The target is a DUF6483 family protein from Negativibacillus, possibly a single domain of it, with the sequence: MAREDFLKRQMEGLIRVYAKLLFNKEYKGEEWEELVPTTPQGEPISLQDDLDRMLSLGEIGQAEDLLFEVLEEAVEQKVSRRECEELVTWFYEQLTRMSDEELHCGDFSREEIIDGQAQALFLCIQTEY

The starting design is a 63-residue minibinder: NSLSAEELRSMIHTAKEILQNLEEMYARVAGKDIKMERKIARVIRMAKRLIKELEEELAIVEQ

Predicted complex (target, then binder):
Amino acid sequence: MAREDFLKRQMEGLIRVYAKLLFNKEYKGEEWEELVPTTPQGEPISLQDDLDRMLSLGEIGQAEDLLFEVLEEAVEQKVSRRECEELVTWFYEQLTRMSDEELHCGDFSREEIIDGQAQALFLCIQTEY
Amino acid sequence: NSLSAEELRSMIHTAKEILQNLEEMYARVAGKDIKMERKIARVIRMAKRLIKELEEELAIVEQ
């Protein structure tokens, strides 16, 4: 993909996601509510083992956040696109295999799997530009 | 087709306006709705990355 086409697609993607947030009724909620504390990440030997452990504990959003932090660093360091795509594919395959009940208990939805994977894959493309 | 400096500046301007609005949205939900906070934070990072890429391309075009 030419760099100009890539930048245009990224701009269109940003506008689309931003518009979705602007018109999301969940965002327009104004009620104050106490939040669940953030759990610190343990000491992992490998990233995949760490992500697996978080998912087994129902910490789905936290695991996805860790994945994105790792991908953002990988883009900065120009890590192989193939390696990043393999990690992304593996992670979202784990989420796809979860039952609806497991996802719900982790406060996660099938839509969020699709959206998250699309965003993660866009990051992987950036490692080559 | 290549992007002109004028087109890149327009995209940067739009992306920066979006980022400013996202940061305002983030402030309204921070500490109140952790799920929405995370969604907004991801889009903020996406916007910042895009602005960086656009500014780098603009620098190349203006050489």

The site is largely helical. A hydrophobic stripe of target residues Leu7, Met11, Leu14, Val17, Tyr18 and Leu21 meets both binder helices, while acidic target residues, including Glu64, Asp65 and Glu72, face basic side chains on the second helix. All structures and binding changes described here come from computation, and none was measured in the laboratory. Each mutant is made from, and compared with, the best design so far, and substitutions always refer to the binder.

The first mutant, A47R with R49K, is a poorer predicted binder. In the starting design, Ala47 rests against target Leu14, and Arg49 contacts target Val75 and hydrogen-bonds to Gln126. The mutant cannot be placed reliably, so its contacts are unknown. A long, charged arginine plausibly fits badly where a methyl group met the hydrophobic stripe, although the lysine may also contribute.

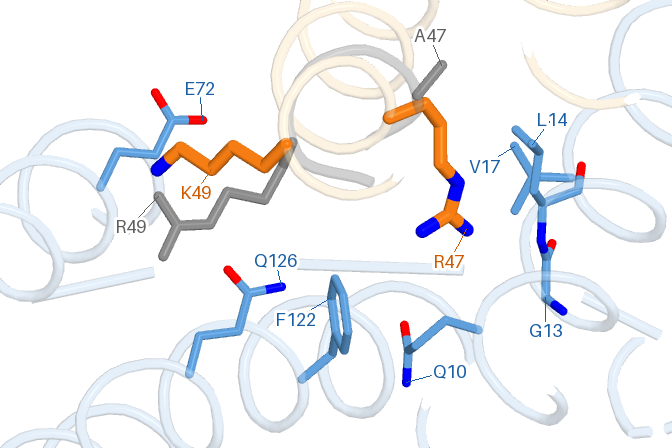
R49K and A47R near target Leu14, Glu72 and Gln126, with old side chains gray, new ones orange and target residues blue. Here and below, any dashes link polar atoms that lie close in one sampled model; the text follows the consensus of the predictions, so the two can differ.

With K35V, R38V and M46R together, computed binding goes up. The binder shifts on the target. Lys35 had formed salt bridges with target Asp107 and Glu112, and Arg38 with Asp65; the valines instead find nonpolar partners, Val35 meeting target Val75 and Val38 meeting Phe122 and Leu123. Arg46 only grazes its neighbours, including the target Leu14 against which methionine lay. The new hydrophobic contacts may explain the gain, but no substitution is isolated. All three are carried forward.

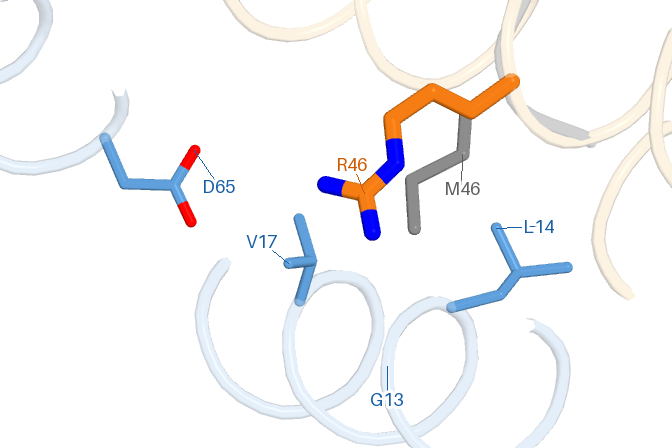
M46R near target Gly13, Leu14, Val17 and Asp65, with the old binder laid onto the new pose.

Combining V35I and L54D sends computed binding sharply down. Val35 had touched target Val75 and Leu54 had covered target Leu7, but the mutant has no dependable placement. Isoleucine is a conservative replacement, so the likelier cause is the aspartate, which puts a charge opposite a leucine.

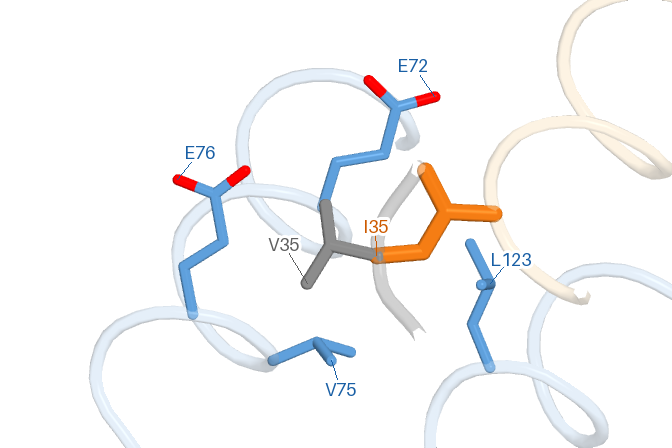
V35I near target Glu72, Val75, Glu76 and Leu123.

Restoring the original lysine through V35K lowers computed binding. The contact with target Val75 gives way to a faint one with Glu76, and binder Val38 loses its hold on target Leu123. In this pose, position 35 appears better served by a nonpolar side chain.

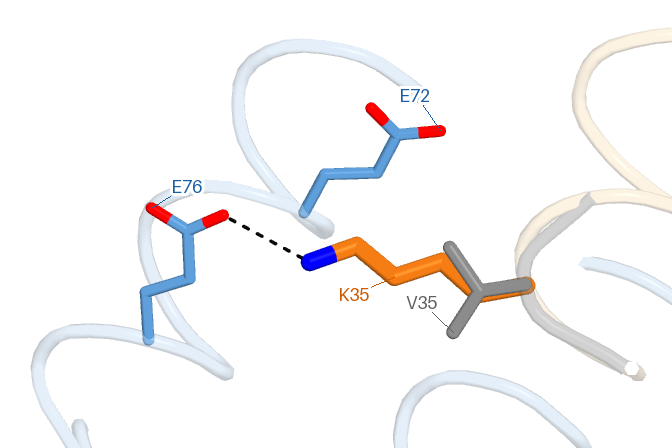
V35K near target Glu72 and Glu76, with the old binder laid onto the new pose.

The pair V35I and I40V leaves computed binding essentially unchanged and is not retained. Ile35 lies against target Gln126 instead of Val75, while Val40 keeps the contact with target Leu21, now joined by binder Met36. Both positions seem to tolerate a similar branched side chain, which strengthens the suspicion that L54D caused the earlier loss.

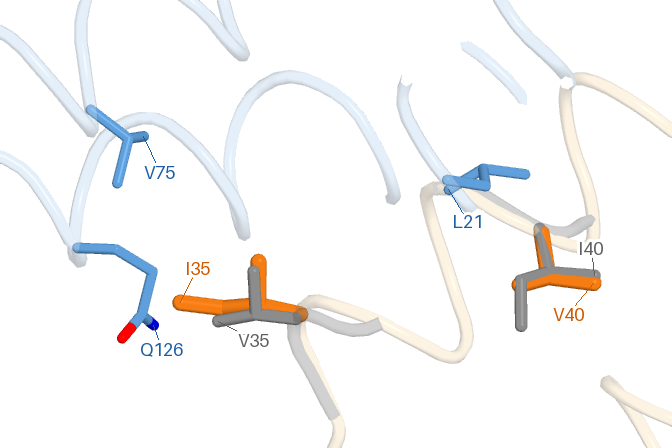
V35I and I40V near target Leu21, Val75 and Gln126, with the old binder laid onto the new pose.

A mutant carrying V38T, V43P and A47G is a much poorer predicted binder. The original residues all made hydrophobic contacts: Val38 with target Phe122 and Leu123, Val43 with Val17 and Leu21, and Ala47 with Leu14. No reliable complex emerges. Threonine adds polarity, and proline and glycine both tend to destabilize helices, so any of the three could contribute.

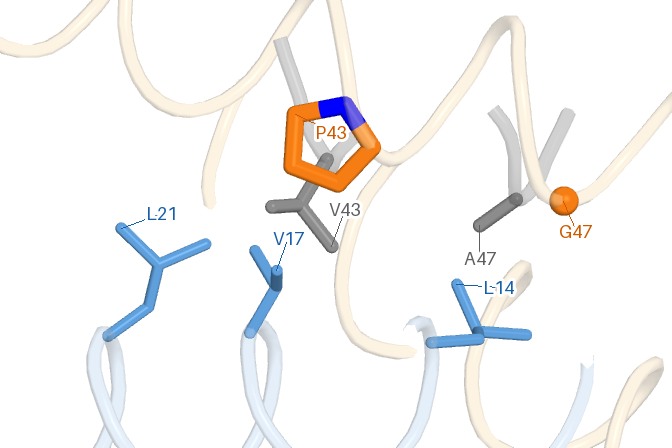
V43P and A47G near target Leu14, Val17 and Leu21.

Computed binding falls steeply with M11L, M36Q and A47L. Binder Met11 had lain against the target's own Met11, Met36 had brushed target Leu21 and Asn24, and Ala47 had met Leu14. The mutant's position is too uncertain to interpret. Leucine may be too bulky at 47, although that position has only been changed alongside others.

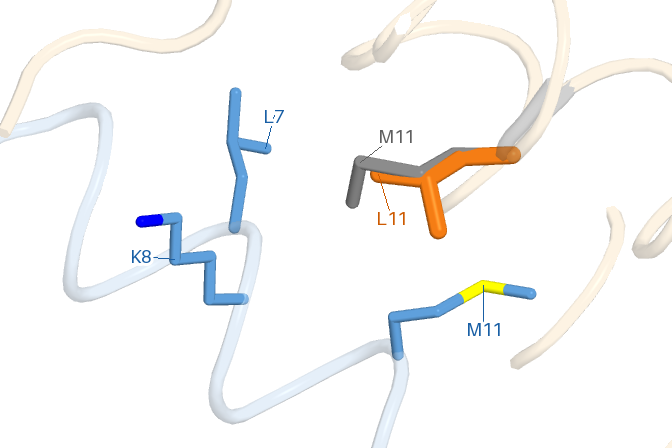
M11L near target Leu7, Lys8 and Met11, with the mutant laid onto the earlier design's pose.

Pairing R28E with V35K gives a poorer predicted binder. Glu28 forms a salt bridge with target Lys25, where arginine had no stable partner, and Lys35 exchanges the contact with target Val75 for a salt bridge with Glu76. Binder Arg49 also pairs with target Glu112. These ion pairs apparently fail to make up for the valine, in keeping with the result for V35K alone.

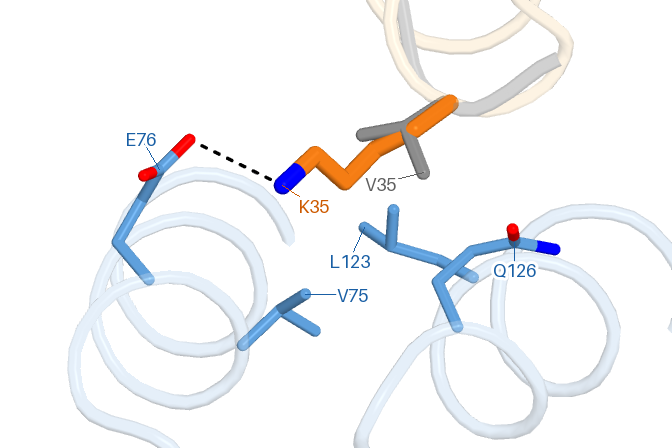
V35K near target Val75, Glu76, Leu123 and Gln126, with the old binder laid onto the new pose.

When M11L, I18E and L50I are combined, computed binding drops heavily. All three positions face the stripe: binder Met11 had contacted target Met11, Ile18 had contacted Leu14 and Tyr18, and Leu50 had contacted Gln10, Met11 and Leu14. The mutant cannot be positioned with confidence. Burying a glutamate is the most obvious chemical cost, but M11L has now appeared in two large losses and cannot be cleared.

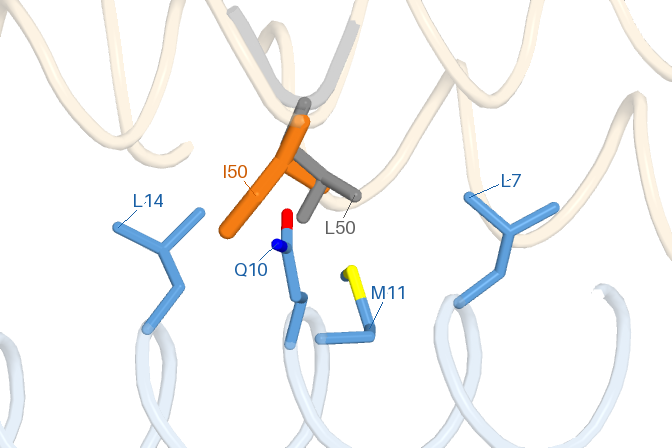
L50I near target Leu7, Gln10, Met11 and Leu14, with the mutant laid onto the earlier design's pose.

L50F makes no appreciable difference to computed binding. The ring keeps target Gln10 and Met11 and reaches Leu7 in place of Leu14. Nearby, binder Glu53 gains a hydrogen bond to target Gln62, while binder Ala15 loses target Met11. The gains and losses seem to balance, and leucine stays.

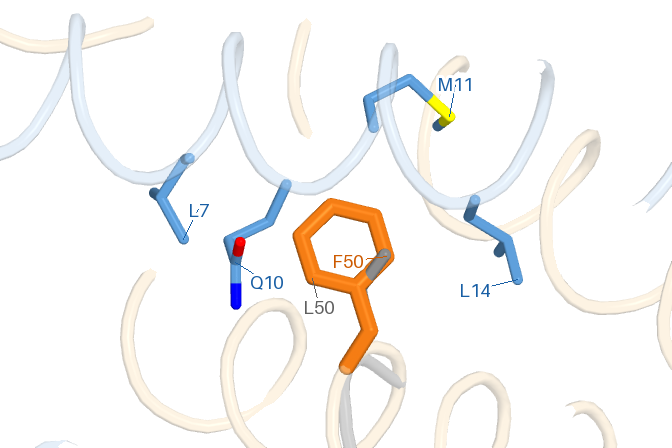
L50F near target Leu7, Gln10, Met11 and Leu14, with the old binder laid onto the new pose.

N21H with M25I yields a much better predicted binder. His21 preserves the asparagine's hydrogen bond and packing with target Tyr18 and also reaches target Leu22. Ile25 only skims that leucine, whereas methionine had rested on target Leu21, which binder Met36 now contacts. A ring that both hydrogen-bonds and covers nonpolar surface plausibly suits this end of the stripe, though the two substitutions are not separated. This mutant becomes the best design so far.

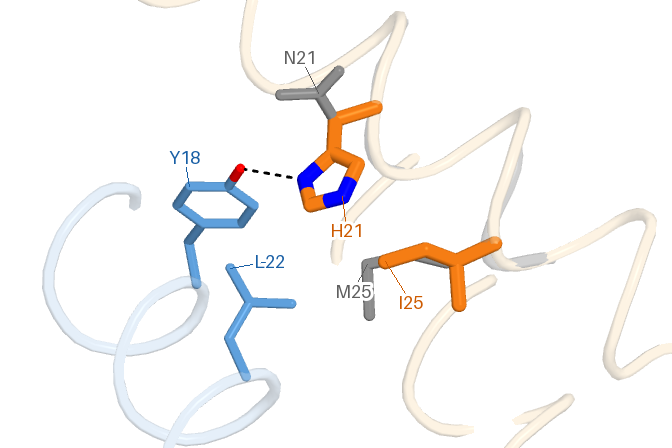
N21H and M25I near target Tyr18 and Leu22, with the old binder laid onto the new pose.

On truncating binder Leu22 through L22A, computed binding goes down. Leucine had leaned on target Tyr18, and alanine makes no lasting contact with the target. The methyl group is presumably too short to reach the aromatic ring.

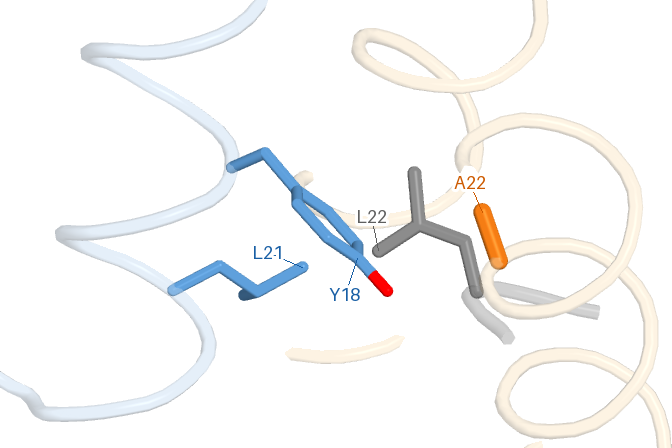
L22A near target Tyr18 and Leu21.

The mutant with A15E and H21I is a far poorer predicted binder. Ala15 had sat lightly against target Met11 and Leu14, and His21 had engaged target Tyr18 and Leu22. No trustworthy arrangement is found for the mutant. Glutamate brings charge to the hydrophobic stripe, and isoleucine cannot supply the hydrogen bond to the tyrosine, so either could be responsible.

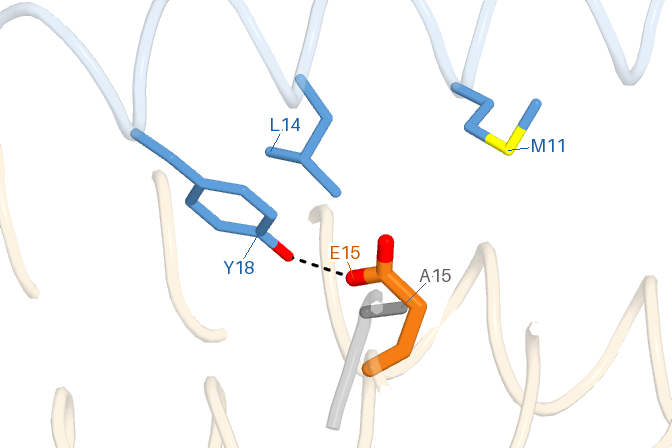
A15E near target Met11, Leu14 and Tyr18.

R45K raises computed binding. By this stage Arg45 forms salt bridges with target Glu64 and Glu112 and lies along the latter, and lysine does the same. A positive charge suits this acidic pair, but the contacts do not reveal why lysine is preferred. The substitution is kept.

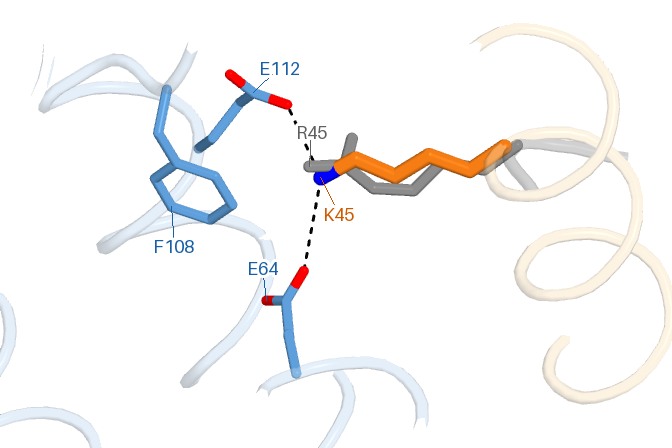
R45K near target Glu64, Phe108 and Glu112.

Computed binding goes up with R28E and I34G. Neither arginine nor glutamate at 28 has a persistent target partner here. Ile34 had pressed against target Phe122, which Gly34 scarcely reaches, and binder Val38 gains contact with that ring. Removing the isoleucine may let the valine settle there, though an effect of Glu28 cannot be excluded. Both substitutions enter the best design so far.

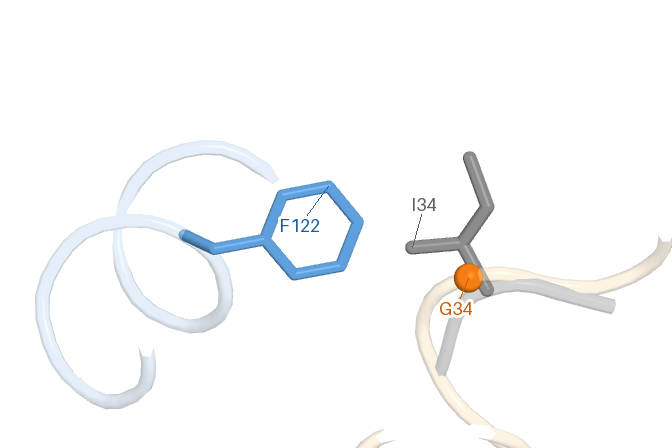
I34G near target Phe122.

Together, R49M, K52R and E56K reduce computed binding greatly. In the current pose, Arg49 hydrogen-bonds to the backbone of target Gly61 and forms a salt bridge with Asp65; methionine does neither and lies against target Asp107. Arg52 retains the lysine's salt bridge with Asp107, while Lys56 loses the glutamate's marginal contact with target Arg3. Losing the polar interactions of Arg49 is the most plausible cause.

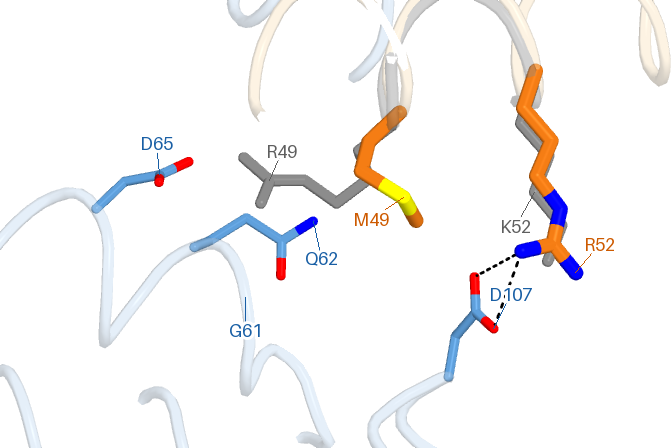
R49M and K52R near target Gly61, Gln62, Asp65 and Asp107.

L22P produces a much poorer predicted binder. Proline still touches target Tyr18, as leucine did, and also meets Leu21, but binder Ala15 loses target Met11 and binder Arg42 loses its hydrogen bond to target Gln119. Because proline lacks the backbone amide hydrogen that a helix needs, distortion of the first helix may account for these more distant changes.

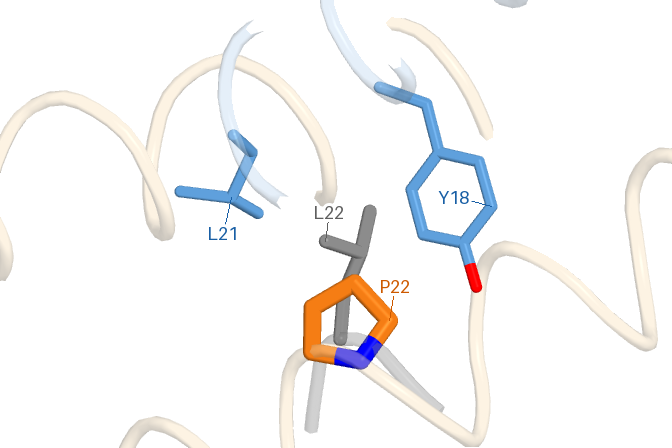
L22P near target Tyr18 and Leu21.

With K45Y, R46V and R49H, computed binding declines sharply. Lys45 had paired with target Glu64 and Glu112, Arg46 with Asp65 and Glu69, and Arg49 with Asp65. None of the replacements holds a steady contact, and the binder moves, with Leu22 leaving target Tyr18 and Val35 leaving Leu123 and Gln126. The basic cluster probably helps fix the second helix against the acidic patch.

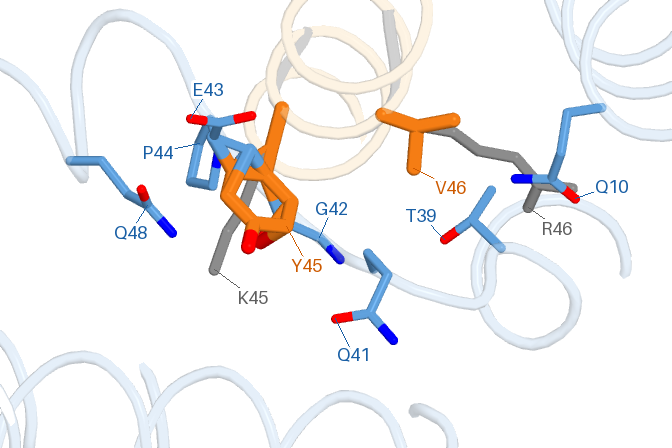
R46V and K45Y with target residues including Gln10, Thr39, Gln41 and Glu43, the old binder laid onto the new pose.

M36Q combined with R49Y makes a poorer predicted binder. Gln36 only brushes target Leu21, against which methionine sat firmly. Tyr49 hydrogen-bonds to target Asp107 but gives up the arginine's interactions with Gly61 and Asp65, and binder Lys52 loses its salt bridge to Asp107. The tyrosine may be displacing a useful partner, although the glutamine could share the cost.

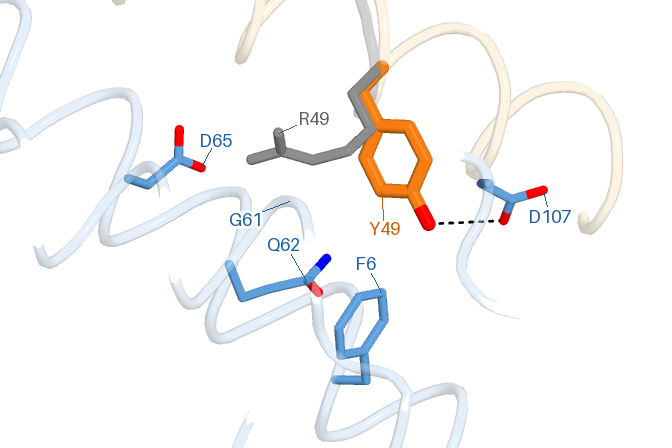
R49Y near target Gly61, Gln62, Asp65 and Asp107.

The best design overall carries N21H, M25I, R28E, I34G, K35V, R38V, R45K and M46R. It is a far better predicted binder than the starting design, and its interface is modelled with confidence. Its sequence is: NSLSAEELRSMIHTAKEILQHLEEIYAEVAGKDGVMEVKIARVIKRAKRLIKELEEELAIVEQ

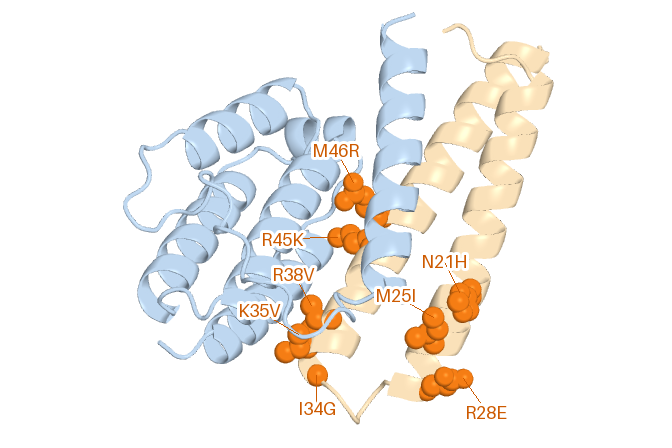
The final complex, with the target pale blue, the binder pale orange and side chains that differ from the start as orange spheres.

The predictions favor a binder that covers the target's hydrophobic stripe with nonpolar side chains, here Met11, Ile18, Leu22, Met36, Ile40, Val43, Leu50 and Leu54, with small alanines at 15 and 47. Around target Tyr18, they favor leucine at 22 and a hydrogen-bonding histidine at 21, introduced together with Ile25. Near target Phe68, Phe122 and Leu123, they favor compact hydrophobic residues at 35 and 38, possibly helped by the room that Gly34 leaves. The acidic patch of target Glu64, Asp65, Glu69, Asp107 and Glu112 is matched by binder Arg42, Lys45, Arg46, Arg49 and Lys52, and every mutant that replaces Arg49 has lower computed binding.

The predictions disfavor charges facing the stripe, bulk at 47, lysine at 35, proline within either helix and removal of the basic cluster. The evidence is clearest at positions 22, 35 and 45, where single substitutions have an effect of their own; the other preferences are largely inferred from modelled contacts and from mutants with several substitutions.